# Side-chain recognition along the helices of a Tenacibaculum LTXXQ protein

A lone phenylalanine supplied the only aromatic ring in an otherwise largely polar, helical site on an LTXXQ motif family protein from an unclassified Tenacibaculum. An 80-residue minibinder faced this site with two helices.

Target sequence, possibly one domain of the protein: MKNKLLFYLLLFPLVVFSQSFPSPPSAAQINNIASQHHQMMMQQQQMMRMLQRNFVTDQQKLDKANGKKVRIESKIRNLKKELSTTKEDLRSLQNTDVKLDKKQQKKKKKLLKTLAKINDKVAKNTEKLQSISNNIIELEKRIKETSKEIEKESKKTKNSK

Starting binder: SSQEMQMLMMLFQLLQQIERRLEEKIAKAKAKLKKLNKGDDQAKEEAEAMIKVDTKRLKRLKKERQEVMQRMNEVMRSMS

Computed backbone of the complex, before any changes:
């Protein structure tokens, strides 16, 4: 008991004179640091909410785009079947002999008109398919980028300590 | 870290949510396929194509979610 008090009194002046270390932060400095930390946390939360929303929204868009692609591919396949049938009917008329009568000539004219319509529909739907396919590629790229950004944001918190 | 774990758990849950929605969509498409008549060839073709596309997408999502789980396990080990 007595020896501890004596050592405490002898060491007290050395502690006071040995404070060449940086001063402890003031209450104002502690409040500033806490406020800056809160602002960074709020910005991090806003970034996370944005990334989460973008991921879900792009996944929903991809779902719809895949549905559209499937429907357009089916339509193009059916149009190509009709095209093949129409070409075969036309070839049959042309391979029949010598002279086409008036009824056969009228049928030939109708088949040529139908062929032109089917070709136009195939071309239009092929353009739509290309547009949808490009949109799917872009959506898949954005989803991958969003996943990478979520991972990048998670690693930033390692350095905040 | 705790924050890193929270971000990975968020990504895991997002993938799970999308997987459940996709599983429901596949189930509905299979049920629709069973109800289609012999004369509904285009509708059958479209339903089968959608199931194929959605099944392939579901497989990729499950793989991605498993990769996230592996990263979560690594983070948990580093915290102990």
């Amino acid at each position: 008991m007595k020896n501890k008090l004596l050592f405490y009194l002898l060491l007290f002046p050395l502690v006071v004179f040995s404070q060449s270390f940086p001063s402890p932060p003031s209450a104002a400095q502690i409040n500033n640091i806490a406020s800056q930390h809160h602002q960074m946390m709020m910005q991090q939360q806003q970034m996370m909410r944005m990334l989460q929303r973008n991921f879900v929204t792009d996944q929903q868009k991809l779902d719809k785009a895949n549905g559209k692609k499937v429907r357009i591919e089916s339509k193009i396949r059916n149009l190509k079947k009709e095209l093949s049938t129409t070409k075969e009917d036309l070839r049959s008329l042309q391979n029949t002999d010598v002279k086409l009568d008036k009824k056969q000539q009228k049928k030939k004219k109708k088949l040529l008109k139908t062929l032109a319509k089917i070709n136009d529909k195939v071309a239009k739907n092929t353009e739509k398919l290309q547009s949808i396919s490009n949109n799917i590629i872009e959506l898949e790229k954005r989803i991958k980028e969003t996943s990478k950004e979520i991972e990048k944001e998670s690693k930033k918190t390692k350095n905040s300590k | 870290s705790s924050q890193e774990m929270q971000m990975l758990m968020m990504l895991f849950q997002l993938l799970q949510q999308i997987e459940r929605r996709l599983e429901e969509k596949i189930a509905k498409a299979k049920a629709k396929l069973k109800k289609l008549n012999k004369g509904d060839d285009q509708a059958k073709e479209e339903a089968e194509a959608m199931i194929k596309v959605d099944t392939k997408r579901l497989k990729r999502l499950k793989k991605e979610r498993q990769e996230v789980m592996q990263r979560m396990n690594e983070v948990m080990r580093s915290m102990s």

All structures were models, and every effect on binding was predicted from them rather than measured. Each variant was compared with the parent sequence, the best design up to that point. Mutations always refer to the binder.

## 1. A49F

Ala49, on the binder's second helix, rested against target Val70. Predicted binding was greatly reduced by phenylalanine. The ring reached target Val70 and Arg77, while binder Arg57 lost a hydrogen bond to the target's Gln59 backbone. The added bulk may have disturbed the seating of the helix.

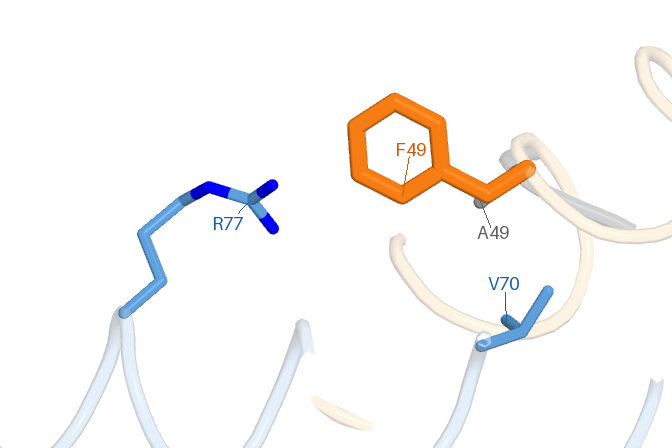
A49F beside target Val70 and Arg77, with the old side chain gray, the new one orange and target residues blue. Only one of the repeated predictions is pictured each time, with dashes for its possible hydrogen bonds; the discussion ignores those that don't recur across predictions.

## 2. M50H

Binder Met50 lay across target Asn66, Gly67 and Val70. The histidine variant ranked lower. It no longer reached Asn66, and binder Glu46 lost its hydrogen bond to target Ser74. A rigid, polar ring probably covered the surface around the glycine less well than flexible methionine.

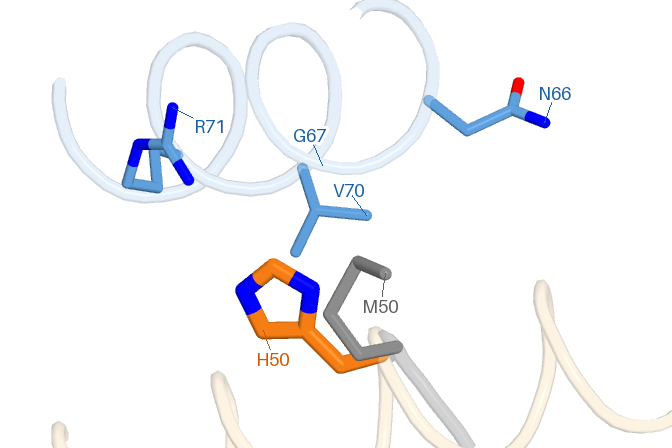
M50H with target Asn66, Gly67, Val70 and Arg71.

## 3. I18L

Ile18, on the first helix, touched target Phe55 and Gln59. Leucine was predicted to diminish binding. It retained Phe55 but lost Gln59, suggesting that shape mattered even between equally sized hydrophobic residues.

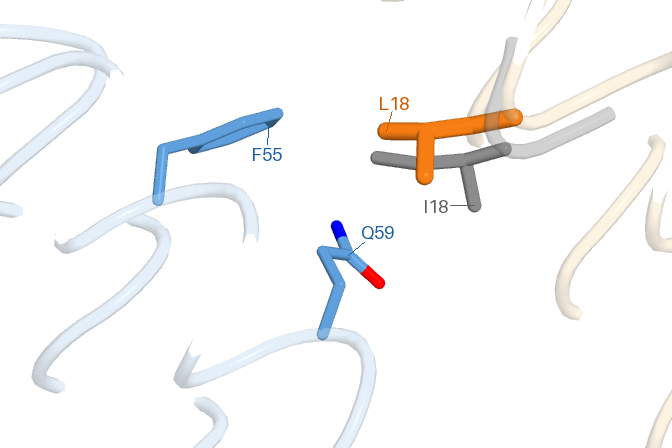
I18L with target Phe55 and Gln59.

## 4. V53A

Binder Val53 sat against target Asn66. With alanine, predicted binding fell sharply. The complex could not be modelled reliably, so the new contacts were unknown. Valine's methyl groups may have filled space needed to seat the helix.

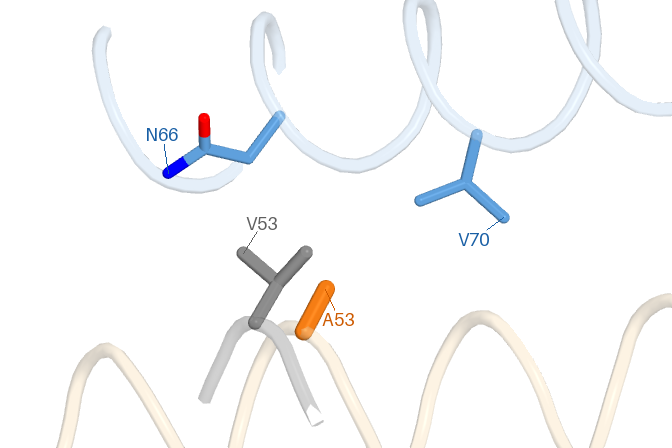
V53A near target Asn66 and Val70.

## 5. M7L

Binder Met7 contacted target Met48, Glu153 and Ser154. Leucine left predicted binding essentially unchanged. It met the same residues, apparently serving as an equivalent nonpolar filler. The parent sequence kept methionine.

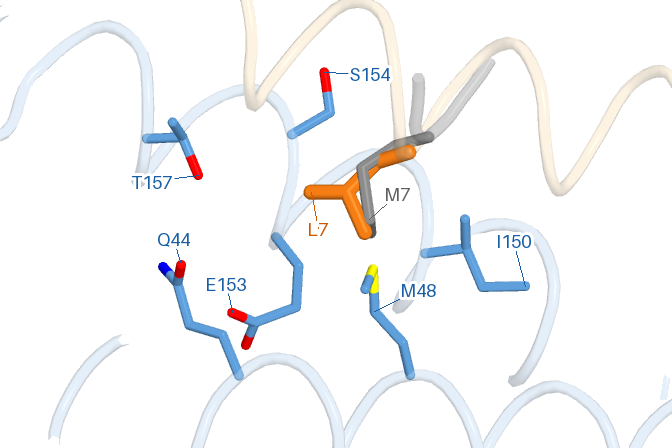
M7L among target Gln44, Met48, Ile150, Glu153, Ser154 and Thr157.

## 6. K25N

Binder Lys25 formed a salt bridge with target Asp63. The asparagine variant ranked about level with the parent sequence. The shorter, neutral side chain only grazed Asp63, but binder Asp54 also ceased to lie near that like charge, which may have offset the loss. Lysine was retained.

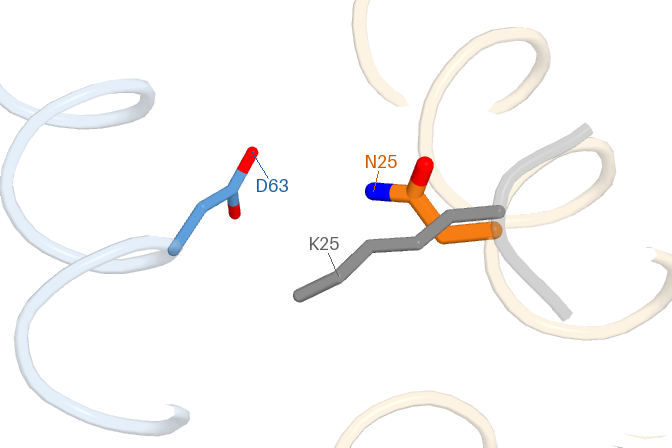
K25N beside target Asp63.

## 7. E64R

Glu64, on the second helix, hydrogen-bonded to target Ser147. Predicted binding was improved by this charge reversal. Arginine bonded to both the side chain and backbone of Ser147 and formed a salt bridge with target Glu151. A long, positive donor evidently suited this acidic neighborhood, even though binder Arg71 now lay near target Lys155 and Lys158 and binder Arg57 lost its backbone bond to target Gln59. E64R entered the parent sequence.

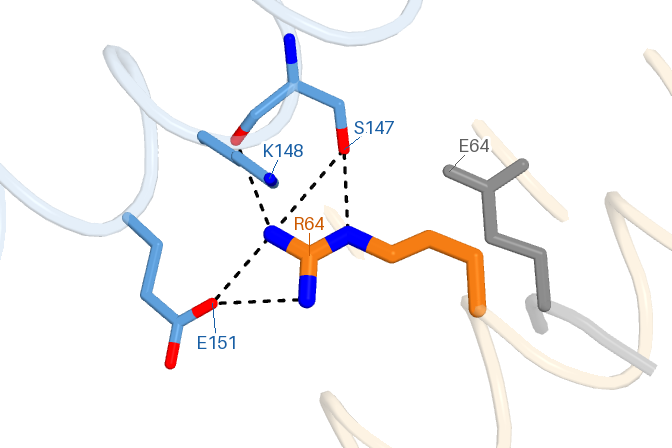
E64R with target Ser147, Lys148 and Glu151.

## 8. I18V

In the new parent sequence, Ile18 still touched target Phe55 and Gln59. Valine made no appreciable difference to predicted binding. Unlike leucine, it preserved both contacts. Valine and isoleucine both branch at the beta carbon, so bulk near the backbone seemed more important than length. Isoleucine stayed.

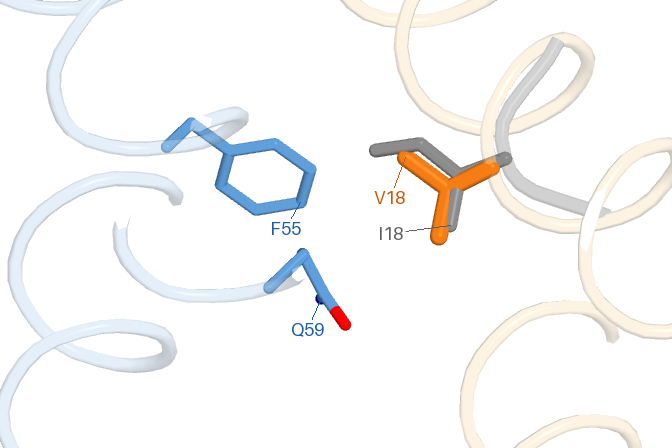
I18V with target Phe55 and Gln59.

## 9. R77K

The binder's own Arg77 had no persistent contact with the target. The ranking hardly moved with lysine, which was not adopted. It too stayed clear of the interface, and it conserved the charge.

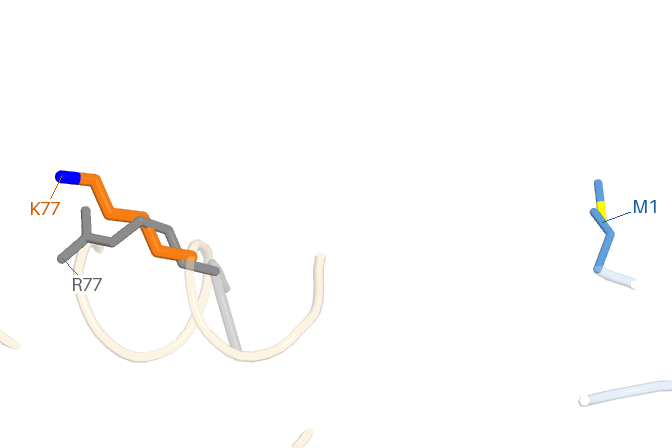
R77K on the binder, shown with target Met1.

## 10. L14H

Binder Leu14 lay against target Gln52 and Phe55. Histidine reduced predicted binding. It kept Gln52 but exchanged Phe55 for Val56. Although the backbone of binder residues 7 and 11 gained hydrogen bonds to Gln52, binder Arg60 lost a salt bridge with target Glu140. A polar ring was probably a poor fit beside the target's hydrophobic side chains.

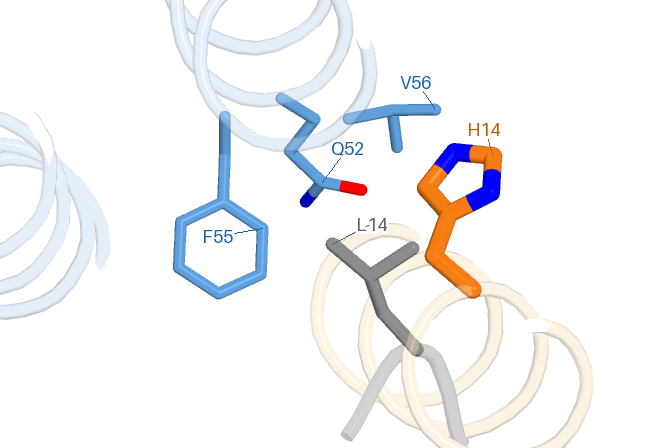
L14H with target Gln52, Phe55 and Val56.

## 11. Q42K

Binder Gln42 hydrogen-bonded to target Ser74 and Asn78. Predicted binding was unchanged with lysine. The new side chain merely brushed those residues, implying that these peripheral bonds contributed little. Glutamine was kept.

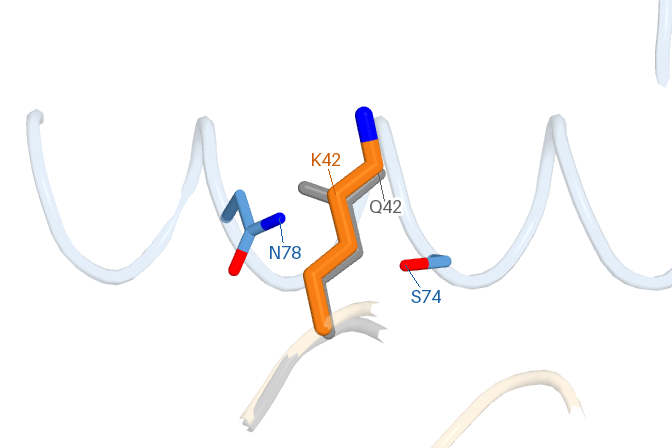
Q42K with target Ser74 and Asn78.

## 12. M50A

Binder Met50 now covered target Asn66 and Gly67. The alanine variant ranked far lower. No dependable binding arrangement emerged. Because glycine has no side chain, the binder probably had to supply the filling here, and a methyl group was too short.

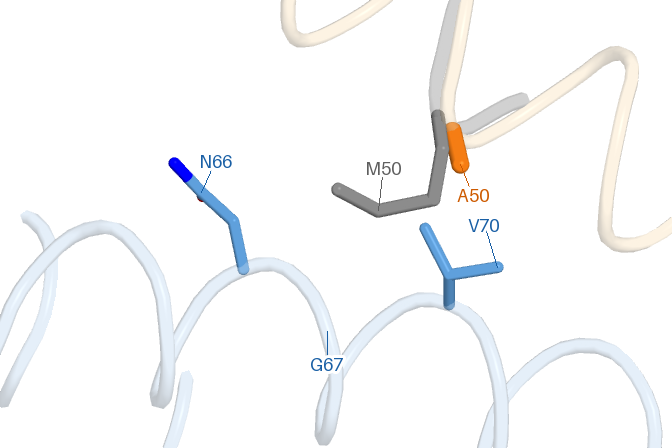
M50A near target Asn66, Gly67 and Val70.

## 13. E46V

Binder Glu46 touched target Val70, Arg71 and Ser74, hydrogen-bonding to the serine. Valine had a roughly neutral effect on predicted binding and was not carried forward. It touched only Val70, while neighboring binder Glu45 picked up a bond to Ser74, perhaps compensating.

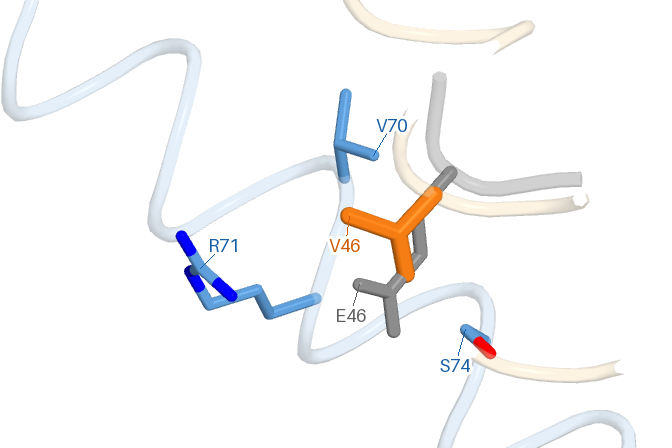
E46V with target Val70, Arg71 and Ser74.

## 14. E46Y

Tyrosine next replaced the same glutamate beside target Val70, Arg71 and Ser74. This variant ranked alongside the parent sequence, which was retained. Tyrosine leaned on Val70 and Arg71 and hydrogen-bonded to the latter, while binder Gln42 lost its bond to target Asn78. The position appeared permissive, with Val70 contact common to every residue tried.

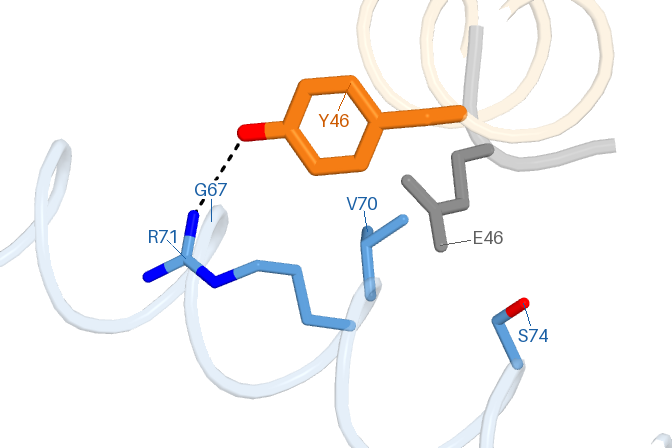
E46Y with target Gly67, Val70, Arg71 and Ser74.

## 15. M50H with Arg64 present

Histidine again replaced the methionine covering target Asn66 and Gly67, this time in the parent sequence carrying E64R. Predicted binding was strongly reduced. Histidine touched only target Val70, leaving both of methionine's partners. As with alanine, inadequate coverage of this patch was the likely cause.

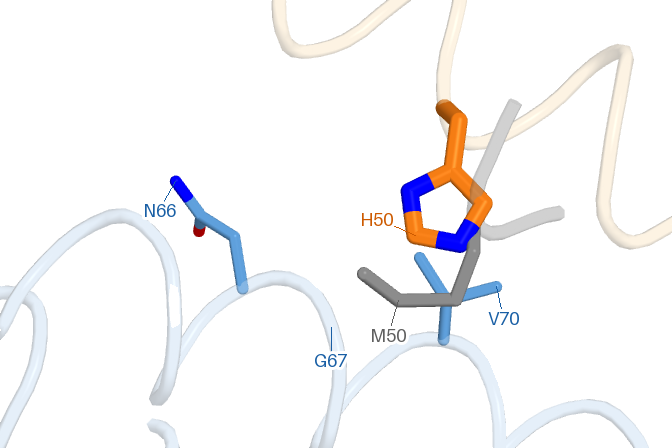
M50H with target Asn66, Gly67 and Val70.

## 16. R57L

Binder Arg57 hydrogen-bonded to target Gln59, lay against Leu62 and formed a salt bridge with Asp63. Leucine was predicted to diminish binding severely. The binder's placement became uncertain. Leucine could supply neither charge nor hydrogen bonds, so arginine had probably served as a polar anchor.

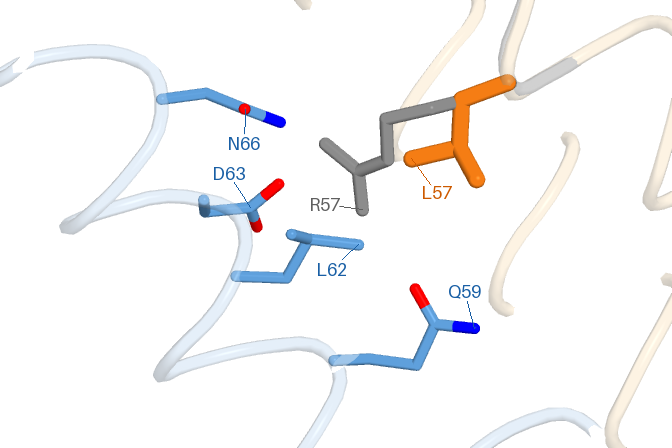
R57L, laid onto the parent's pose, with target Gln59, Leu62, Asp63 and Asn66.

## 17. L11F

Leu11, on the first helix, touched target Ile150. Phenylalanine was predicted to boost binding. Its ring kept Ile150 and also reached target Phe55 and Ser147, while binder Leu14 shifted from Phe55 to Val56. The larger aromatic group probably filled the space between these sequence-distant parts of the target more completely. L11F joined the parent sequence.

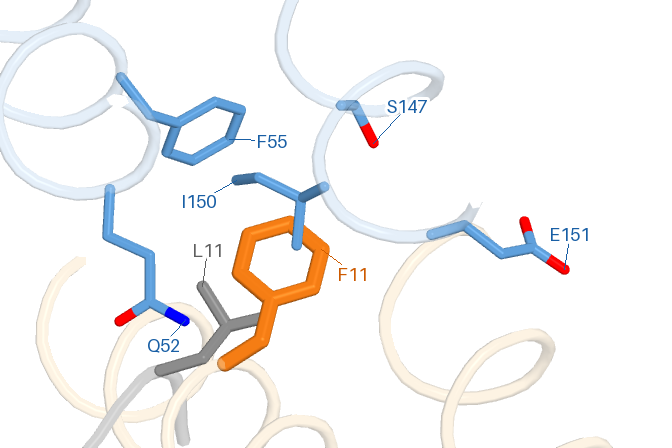
L11F among target Gln52, Phe55, Ser147, Ile150 and Glu151.

## 18. A43E

Binder Ala43 made no lasting target contact. With glutamate, predicted binding stayed about the same. The added charge found no partner on the target, and alanine was kept.

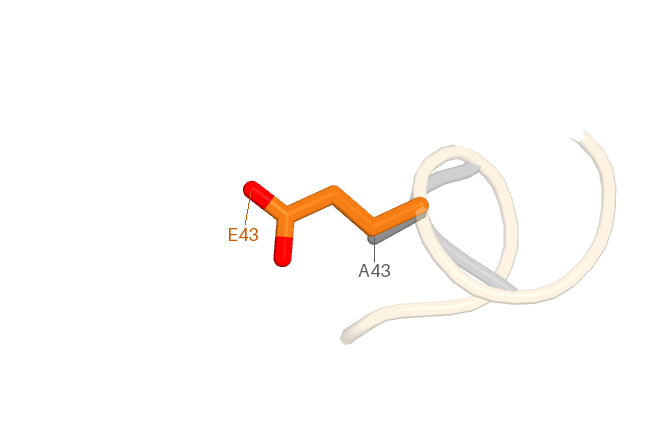
A43E, with no target residue close enough to be drawn.

## What the predictions favored

The best design carried E64R and L11F. It ranked far above the starting binder, and its interface was modelled with confidence.

Final sequence: SSQEMQMLMMFFQLLQQIERRLEEKIAKAKAKLKKLNKGDDQAKEEAEAMIKVDTKRLKRLKKRRQEVMQRMNEVMRSMS

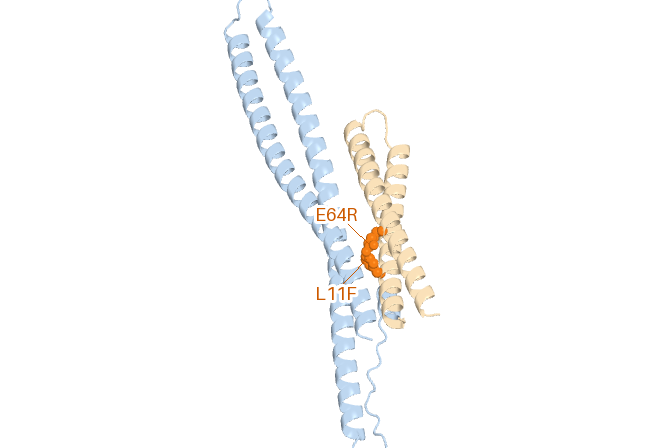
The final complex, with the target pale blue, the binder pale orange and side chains differing from the start as orange spheres.

On the first helix, the predictions favored a hydrophobic face around target Phe55: phenylalanine at binder position 11 reaching across to target Ile150, leucine rather than histidine at 14, and beta-branched isoleucine or valine rather than leucine at 18.

On the second helix, they favored close fit along target Asn66, Gly67 and Val70, with small alanine at 49, flexible methionine at 50 and valine at 53. Arginine was preferred at 57, facing target Gln59 and Asp63, and at 64, facing target Ser147 and Glu151. Binder positions 7, 25, 42, 43, 46 and 77 tolerated the mutations tried.

The changes to avoid, judging by the largest predicted losses, were a bulky ring at 49, histidine or alanine at 50, truncation at 53 and a nonpolar replacement for Arg57.